The chemical problem here is a site with little to grip. A glycine- and cysteine-rich stretch offers mostly backbone, a polar loop leads to an exposed lysine, methionine and tryptophan, and a short alanine-proline-valine segment lies beyond. A binder must satisfy the polar groups while covering the greasy ones. The target is a DUF1573 domain-containing protein from a Bacteroidota bacterium, and the binder is a 90-residue helical minibinder. Everything below, structures and outcomes alike, is computed by a model that scores the interface; nothing has been measured.

Target sequence: MKKLIMFASLLFIVVSTNAQEPKSTTAETPAKENKNAAEIKFDVETYDFGTIKQGDKVSYDFAFTNTGKEPLIISNAQGSCGCTVPQWTKEPIAKSSKGTIHVEFNSAGKMWMQDKTVTISSNAKNPQVVLHLKGNVEAPAPVKTDEEGNKK

Starting binder, the first parent: SEHDDYEFAAKYQQEQQDKALALFRELMKKGLSPEEIIKKMLELMEKQRKEYKEVLEKRVKNPNLREMLFRDFLENQRDMRMYVLKQLYQ

Predicted starting complex, target first:
């Protein structure tokens, strides 16, 4: 009776060790894997527009390829403040075919370094991709205190 | 359209920043102290925020876009405040 209880206590310790094993194995095994799913791959994910004057507009076409085997469908393209996405490929994109995301940034009222983002949502296995427009917007000319003739 | 609303907002925001810059240049020419200049600039910016909120409620029907445009204006005003501070203390 007492020796059986001690053996059961050792089994309980072993069972506790086994309880840790399922979490590791279960948590790391994908429940669903579709090897044929669409996959979106951009040629570049960041566009550097350099230095522009305040009020300038910039635009860029982010080209991408469907590197998966199923049709790729872009469901949304949403820009951060100051960045709009007036156009993107609406039709399903076949395997190995290309599409574009047209992005516009209006720098009115902006100053200095900018990092505007566009979030692309799709049916791809990488379902969210963040694109960047980066650059510098020149601030207004410095204010002078002592003369009428502006040298800047 | 959302594009038209954005373009309206961009133009409006630039016009407000131009007014703020014009005031700042005028106050600098008058030789006011940095503290007095900051006070007057903050008063203008508060007025601009109140007016812009009313303009957005009338002009932009999408409430999510309206909120985004207002936050964008607040960020522009923050940068203008930093610009003013840099000029006053450099």
């Amino acid at each position: 009776m007492k020796k059986l209880i001690m053996f059961a206590s050792l089994l309980f310790i072993v069972v506790s060790t086994n309880a840790q094993e399922p979490k590791s194995t279960t948590a790391e095994t994908p429940a669903k894997e579709n090897k044929n799913a669409a996959e979106i791959k951009f040629d570049v994910e960041t566009y550097d527009f350099g230095t522009i004057k305040q009020g300038d507009k910039v635009s860029y076409d982010f080209a991408f390829t469907n590197t998966g085997k199923e049709p790729l469908i872009i469901s949304n393209a949403q820009g951060s403040c100051g960045c709009t996405v007036p156009q993107w490929t609406k039709e399903p994109i076949a395997k190995s075919s290309k599409g574009t995301i047209h992005v516009e940034f209006n720098s009115a009222g902006k100053m200095w370094m900018q990092d505007k983002t566009v979030t692309i949502s799709s049916n791809a296995k990488n379902p969210q991709v963040v694109l960047h427009l980066k650059g510098n917007v020149e601030a207004p000319a410095p204010v002078k205190t002592d003369e009428e003739g502006n040298k800047k | 359209s959302e594009h038209d609303d954005y373009e309206f907002a961009a133009k409006y925001q630039q016009e407000q920043q131009d007014k703020a810059l014009a005031l700042f240049r005028e106050l600098m020419k008058k030789g006011l102290s940095p503290e007095e200049i900051i006070k007057k600039m903050l008063e203008l910016m508060e007025k601009q925020r109140k007016e812009y909120k009313e303009v957005l409620e009338k002009r932009v029907k999408n409430p999510n876009l309206r909120e985004m445009l207002f936050r964008d204006f607040l960020e522009n005003q923050r940068d203008m405040r930093m610009y003013v501070l840099k000029q006053l203390y450099q």

In this parent, the binder's helix 1 and helix 3 make the contacts. Each step tests its edits on the current parent, which changes only when a variant is predicted to be better.

**Step 1: M80I/K86W/Q87I**

With M80I/K86W/Q87I in place, on helix 3, the binder is predicted to underperform the parent, which stays. Binder Met80 packs on target Met111, Lys86 lies on Trp112, and Gln87 packs on Pro142 and hydrogen-bonds to the backbone of Val143. Ile80 and Ile87 keep only marginal contact, and Trp86 finds no steady partner. One likely factor is that isoleucine cannot replace glutamine's hydrogen bond, but the three edits are not separated.

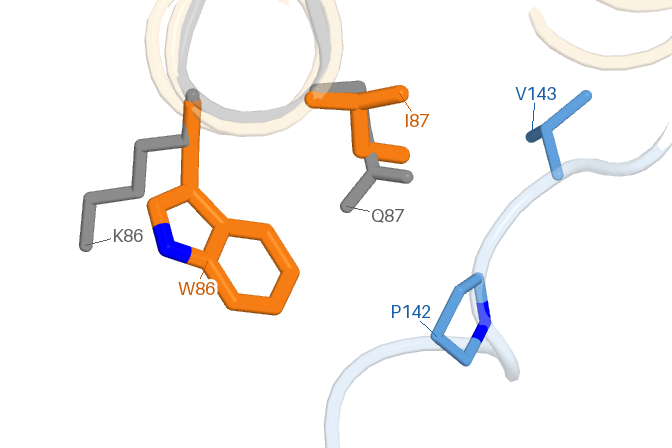
Q87I and K86W near target Pro142 and Val143, with the old side chains in gray, the new ones in orange, the target in blue, and the old binder laid onto the new pose. Each close-up shows one of several predicted models, with close polar atoms joined by dashes; the discussion ignores those that don't recur across predictions.

**Step 2: Q87D**

So here's the deal with the Q87D variant: it is predicted to bind the target about the same, and the parent stays. Asp87 still hydrogen-bonds to the backbone of target Val143 and now packs on that residue instead of Pro142. Aspartate is shorter than glutamine but also polar, which may be why the swap is tolerated. Nearby, binder Asn76 loses its packing on Gly109, and Met80 its packing on Met111.

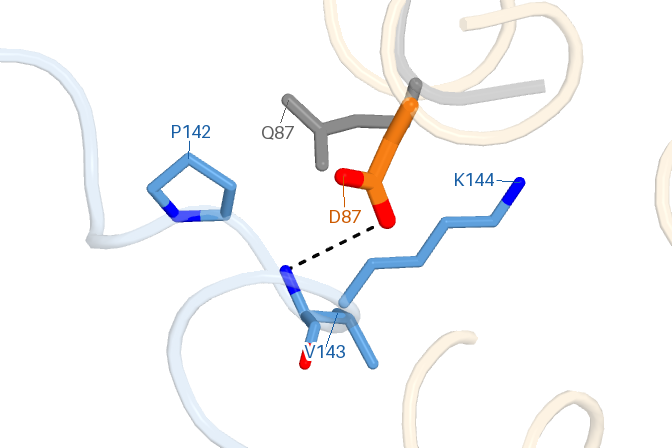
Q87D beside target Pro142, Val143 and Lys144.

**Step 3: Y6H**

In the model's ranking, Y6H appears to boost binding, and this variant becomes the new parent. On helix 1, Tyr6 hydrogen-bonds to the backbone of target Gly82 and packs on Gly82 and Thr84. His6 keeps that hydrogen bond and the glycine contact, but trades Thr84 for Val85. The pose shifts too: binder Met68 now reaches Gly82, and Asp72 gives up its salt bridge with Lys110 for a hydrogen bond to the backbone of Gly82. A smaller aromatic ring that stays polar may suit this spot better, though the shift could matter as much.

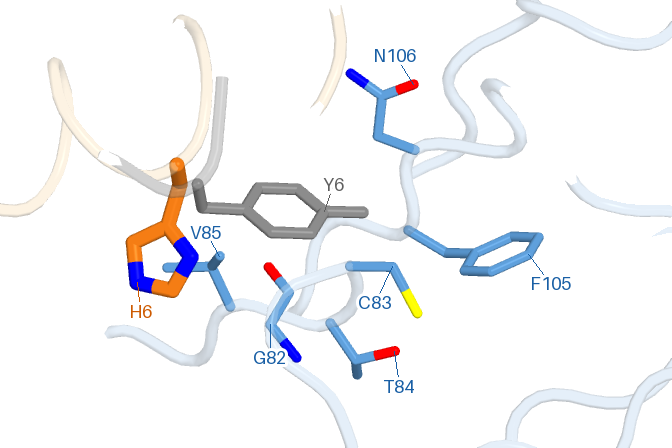
Y6H with target Gly82, Cys83, Thr84, Val85, Phe105 and Asn106.

**Step 4: M28L/E75I/Y83F**

With M28L/E75I/Y83F in place, the binder is predicted to match the parent, which is kept. Leu28 packs on target Val143 just as Met28 does. Position 75 has no firm contact before or after. Phe83 holds Tyr83's packing on Met111, Trp112, Ala139 and Pro140, but loses the hydrogen bond to the backbone of Ala141. The ring's packing perhaps matters more here than its hydroxyl, unless another edit hides a cost.

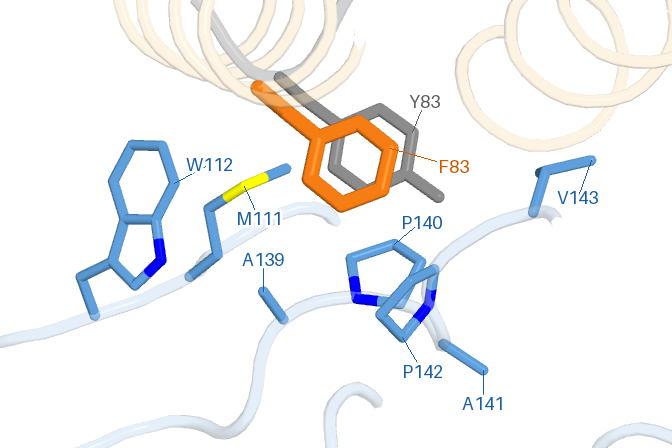
Y83F with target Met111, Trp112, Ala139, Pro140, Ala141, Pro142 and Val143.

**Step 5: D79F**

So here's the deal with the D79F variant: it is expected to bind the target about the same, so the parent does not change. Asp79, on helix 3, packs on target Trp112; Phe79 spreads over Lys110, Met111 and Trp112. Binder Glu75 also gains a salt bridge with Lys110, while Tyr83 loses its contact with Ala139. The larger aromatic side chain touches more, yet the contacts do not explain why this brings no predicted benefit.

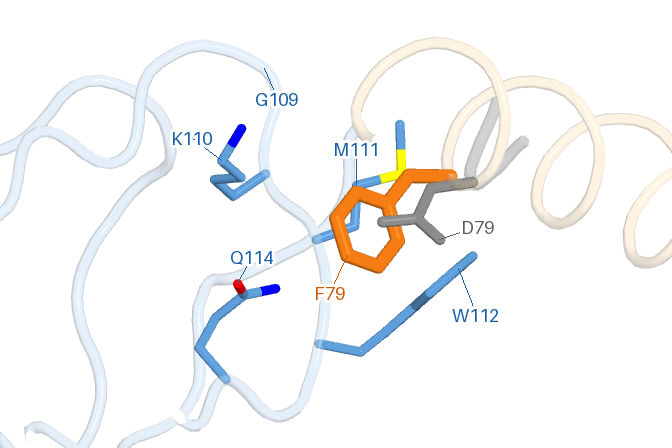
D79F with target Gly109, Lys110, Met111, Trp112 and Gln114.

**Step 6: V55I**

In the model's ranking, V55I appears to be neutral, and the parent stays. Residue 55 sits on helix 2 and has no steady target contact as valine or as isoleucine. A slightly larger greasy side chain away from the interface would be expected to change little.

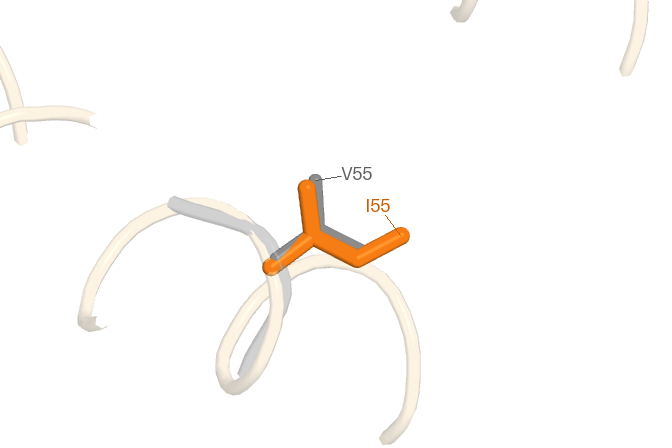
V55I, with no target residue close enough to be drawn.

**Step 7: A10V/L69D/Y83K**

With A10V/L69D/Y83K in place, the binder is predicted to underperform the parent by a wide margin, and the parent stays. In the parent, Ala10 only grazes target Asn106 and Ala108, Leu69 packs on Gly82, and Tyr83 covers the Met111, Trp112, Ala139 and Pro140 surface. The model cannot place the variant reliably, so its new contacts cannot be read. Putting charges where leucine and tyrosine pack is a plausible cause, but the edits are not separated.

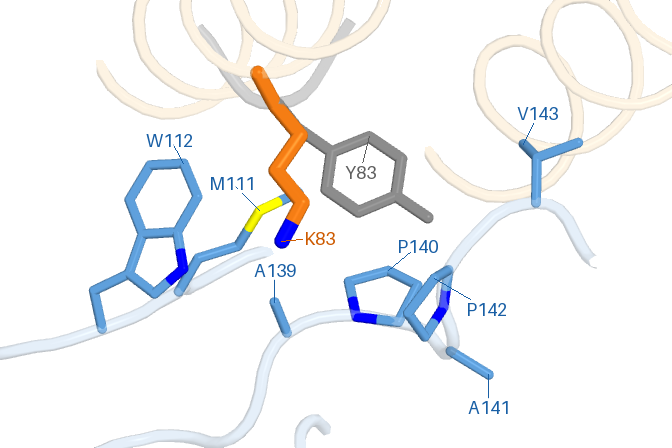
Y83K laid onto the earlier design's pose, with target Met111, Trp112, Ala139, Pro140, Ala141, Pro142 and Val143.

**Step 8: D72N/Y83Q/L88H**

So here's the deal with the D72N/Y83Q/L88H variant: it is predicted to bind the target far worse, leaving the parent in place. Asp72 packs on target Cys81 and hydrogen-bonds to the backbone of Gly82, Tyr83 is the broad aromatic contact, and Leu88 touches nothing steadily. Again the variant has no trustworthy pose. Glutamine lacks tyrosine's ring, which may contribute, but the loss of Asp72's charge came at the same time.

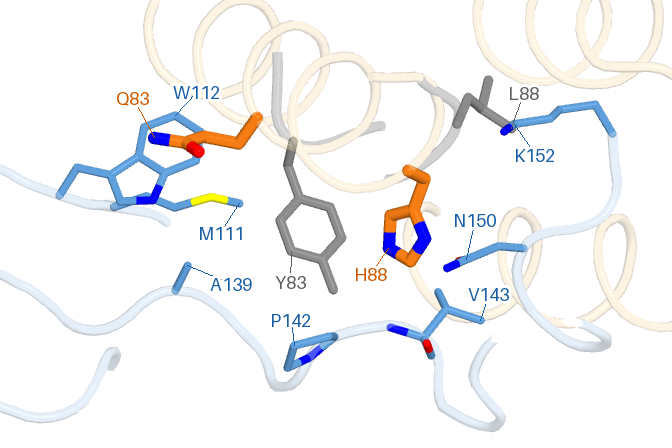
Y83Q and L88H laid onto the earlier design's pose, with target Met111, Trp112, Ala139, Pro142, Val143, Asn150 and Lys152.

**Step 9: Q14N**

In the model's ranking, Q14N appears to compromise binding severely, and the parent stays. On helix 1, Gln14 hydrogen-bonds to target Gln54 and to the backbone of Gly109, and packs on Gln54 and Ala108. Asn14 keeps only the Ala108 packing. The chemistry is the same but the side chain is shorter, so reach is the likely problem. New contacts from binder Asp72 and Asn76 do not make up for it. As a single edit, this points squarely at position 14.

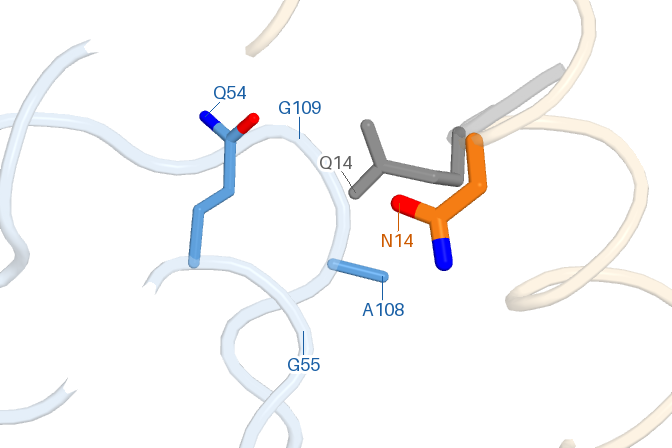
Q14N with target Gln54, Gly55, Ala108 and Gly109.

**Step 10: N76D**

With N76D in place, the binder is predicted to match the parent, which is retained. Asn76, on helix 3, packs on target Gly109 and Lys110 and hydrogen-bonds to Lys110. Asp76 keeps the packing and turns the hydrogen bond into a salt bridge. Opposite charges suit each other here, but the model sees no net gain; elsewhere, binder Glu7 now sits close to the like-charged Glu104, which may offset it.

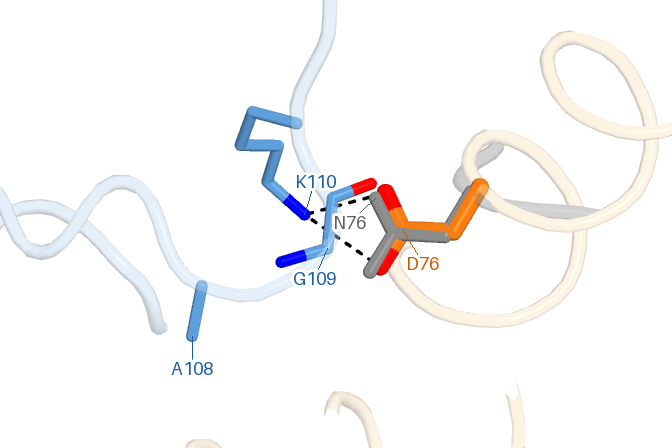
N76D with target Ala108, Gly109 and Lys110.

**Step 11: A10I/L32A/D72Q**

So here's the deal with the A10I/L32A/D72Q variant: it is predicted to bind the target far worse, and the parent stays. Ile10 packs on target Asn106, which Ala10 only grazes. Residue 32, in a loop, has no steady contact either way. Gln72 moves from Cys81 and the backbone of Gly82 to Cys83 and Lys110, and binder His6 loses Val85. Bulk at position 10 or the lost charge at 72 could be disturbing the fit; the step cannot say which.

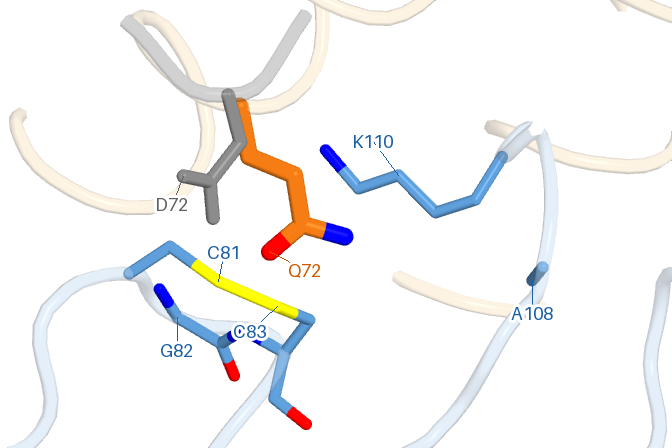
D72Q with target Cys81, Gly82, Cys83, Ala108 and Lys110.

**Step 12: Q13A/F24M/L69F**

In the model's ranking, Q13A/F24M/L69F appears to boost binding, and this variant becomes the new parent. Residue 13 has no steady target contact before or after. Met24 has a looser hold on target Val143 than Phe24 had. Phe69 packs on Gly82, as Leu69 did. The contacts do not account for the gain, and no single edit can be credited.

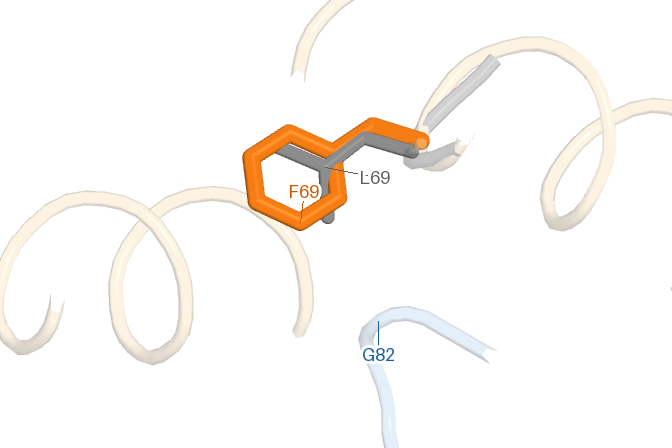
L69F with target Gly82.

**Step 13: M28L**

With M28L in place, the binder is predicted to perform on a par with the parent, which stays. Leu28 packs on target Val143 as Met28 does, one greasy side chain for another of similar size. Binder Arg25 loses its hydrogen bond to the backbone of Ala141 and Asn76 its packing on Gly109, with no visible penalty. This agrees with the earlier combination that included M28L.

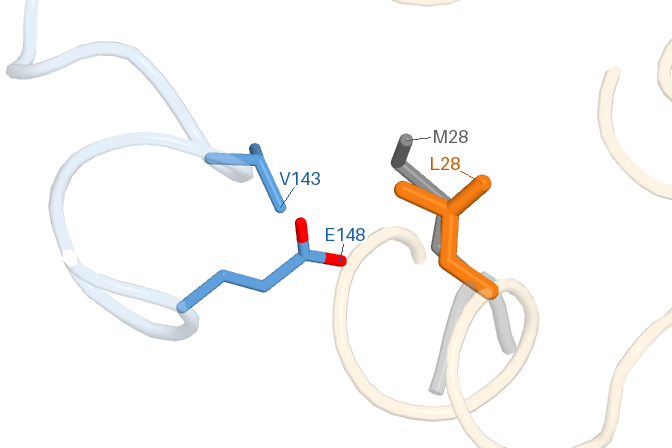
M28L with target Val143 and Glu148.

**Step 14: H6E/Q14R/F69E**

So here's the deal with the H6E/Q14R/F69E variant: it is predicted to bind the target far worse, so the parent is unchanged. Glu6 loses His6's contacts with target Gly82 and Val85, and Arg14 keeps Ala108 but drops both hydrogen bonds. Glu69 packs on Cys81 and hydrogen-bonds to the backbone of Gly82. The pose shifts, and new salt bridges from binder Asp72 to Lys110 and Lys116 do not rescue it. Losing Gln14 probably hurts, given Q14N, but the other edits may hurt as well.

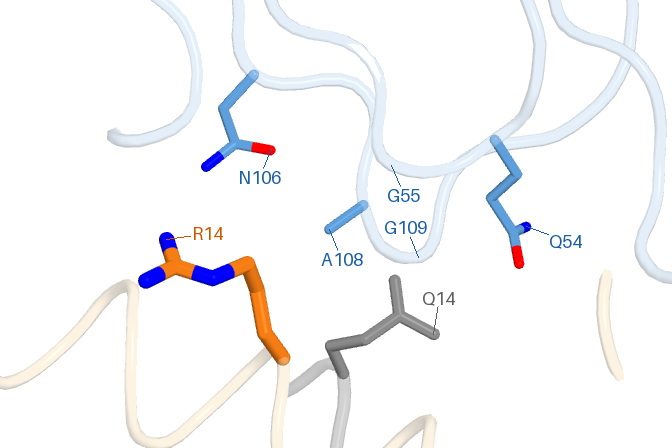
Q14R with target Gln54, Gly55, Asn106, Ala108 and Gly109.

**Step 15: D72M/M82F/Y83R**

In the model's ranking, D72M/M82F/Y83R appears to compromise binding badly, and the parent stays. Before the edits, Asp72 holds target Cys81 and the backbone of Gly82, Met82 packs on Trp112, and Tyr83 covers its usual surface. Afterwards no pose is reliable enough to interpret. Two polar or charged contacts were altered alongside a greasy one, so the cause stays open.

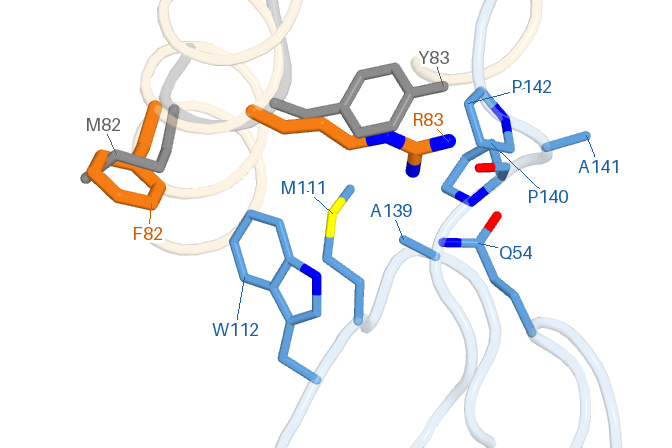
Y83R and M82F laid onto the earlier design's pose, with target Gln54, Met111, Trp112, Ala139, Pro140, Ala141 and Pro142.

**Step 16: H6Y/F69L/M82W**

With H6Y/F69L/M82W in place, the binder is predicted to underperform the parent, which stays. Tyr6 still packs on target Gly82 and Val85 but lacks His6's hydrogen bond to the backbone of Gly82. Leu69 and Trp82 keep the contacts of Phe69 and Met82. Binder Asp72 leaves Cys81 and Gly82 for a salt bridge with Lys110. The lost hydrogen bonds at Gly82 may be the cost, and the result is consistent with the gain from Y6H.

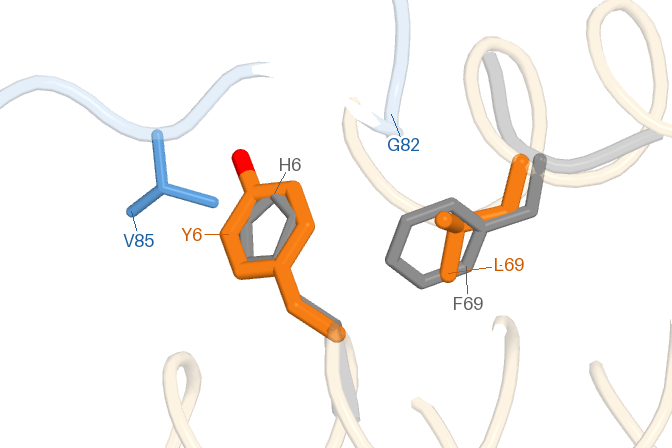
H6Y and F69L with target Gly82 and Val85.

**Step 17: A10V/L21H/Y83R**

So here's the deal with the A10V/L21H/Y83R variant: it is predicted to bind the target far worse, and the parent stays. Val10 packs on target Cys83 and Asn106. His21 swaps Leu21's contact with Pro140 for Val143. Arg83 retains much of Tyr83's contact, including hydrogen bonds to the backbone of Pro140 and Ala141, but loses Ala139. Contacts alone do not explain so large a drop; replacing greasy or aromatic side chains with more polar ones may contribute.

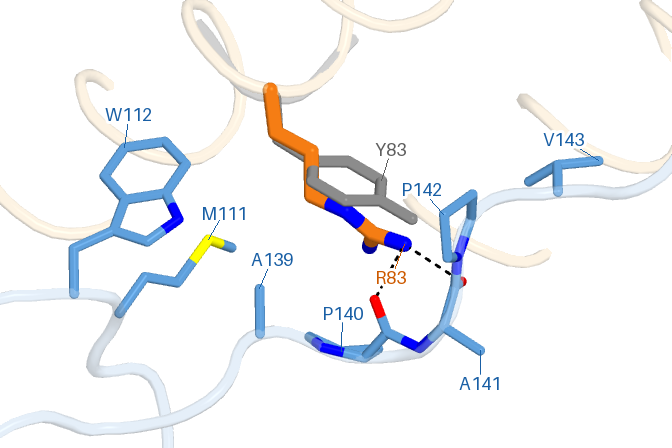
Y83R with target Met111, Trp112, Ala139, Pro140, Ala141, Pro142 and Val143.

**The final design**

The last parent is the overall best: the start plus Y6H, Q13A, F24M and L69F. It is predicted to bind far better than the starting design, with a confidently modelled interface.

Final binder: SEHDDHEFAAKYAQEQQDKALALMRELMKKGLSPEEIIKKMLELMEKQRKEYKEVLEKRVKNPNLREMFFRDFLENQRDMRMYVLKQLYQ

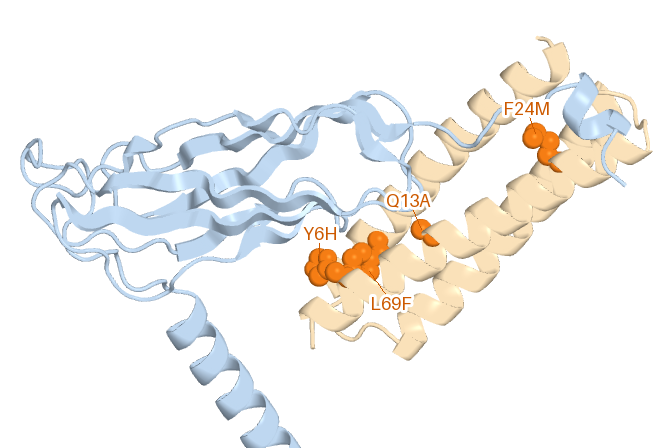
The whole final complex, with the target in pale blue, the binder in pale orange, and the side chains that differ from the start as orange spheres.

**What this target wants from a binder**

The predictions favor a long, neutral, polar side chain at position 14: glutamine reaches Gln54 and the backbone of Gly109, and shortening it alone is costly. At position 6 they favor histidine, which bonds to the Gly82 backbone and packs beside it. Position 83 appears to want an aromatic ring over Met111, Trp112 and Pro140; phenylalanine was tolerated, while lysine, glutamine and arginine appeared only in combinations that fared far worse.

Position 28 needs a greasy side chain for Val143, and methionine or leucine will do. Position 87 accepts glutamine or aspartate, both able to bond to the Val143 backbone. Position 76 takes asparagine or aspartate against Lys110, and position 79 takes aspartate or phenylalanine near Trp112.

Other advice is more tentative. Keeping aspartate at 72 and alanine at 10 looks prudent, since every replacement sat in a variant that fared far worse, though never alone. Phenylalanine at 69 belongs to the best design, but its own contribution is unknown. Above all, avoid shortening Gln14, and be wary of trading the aromatic ring at 83 for charge or plain polarity.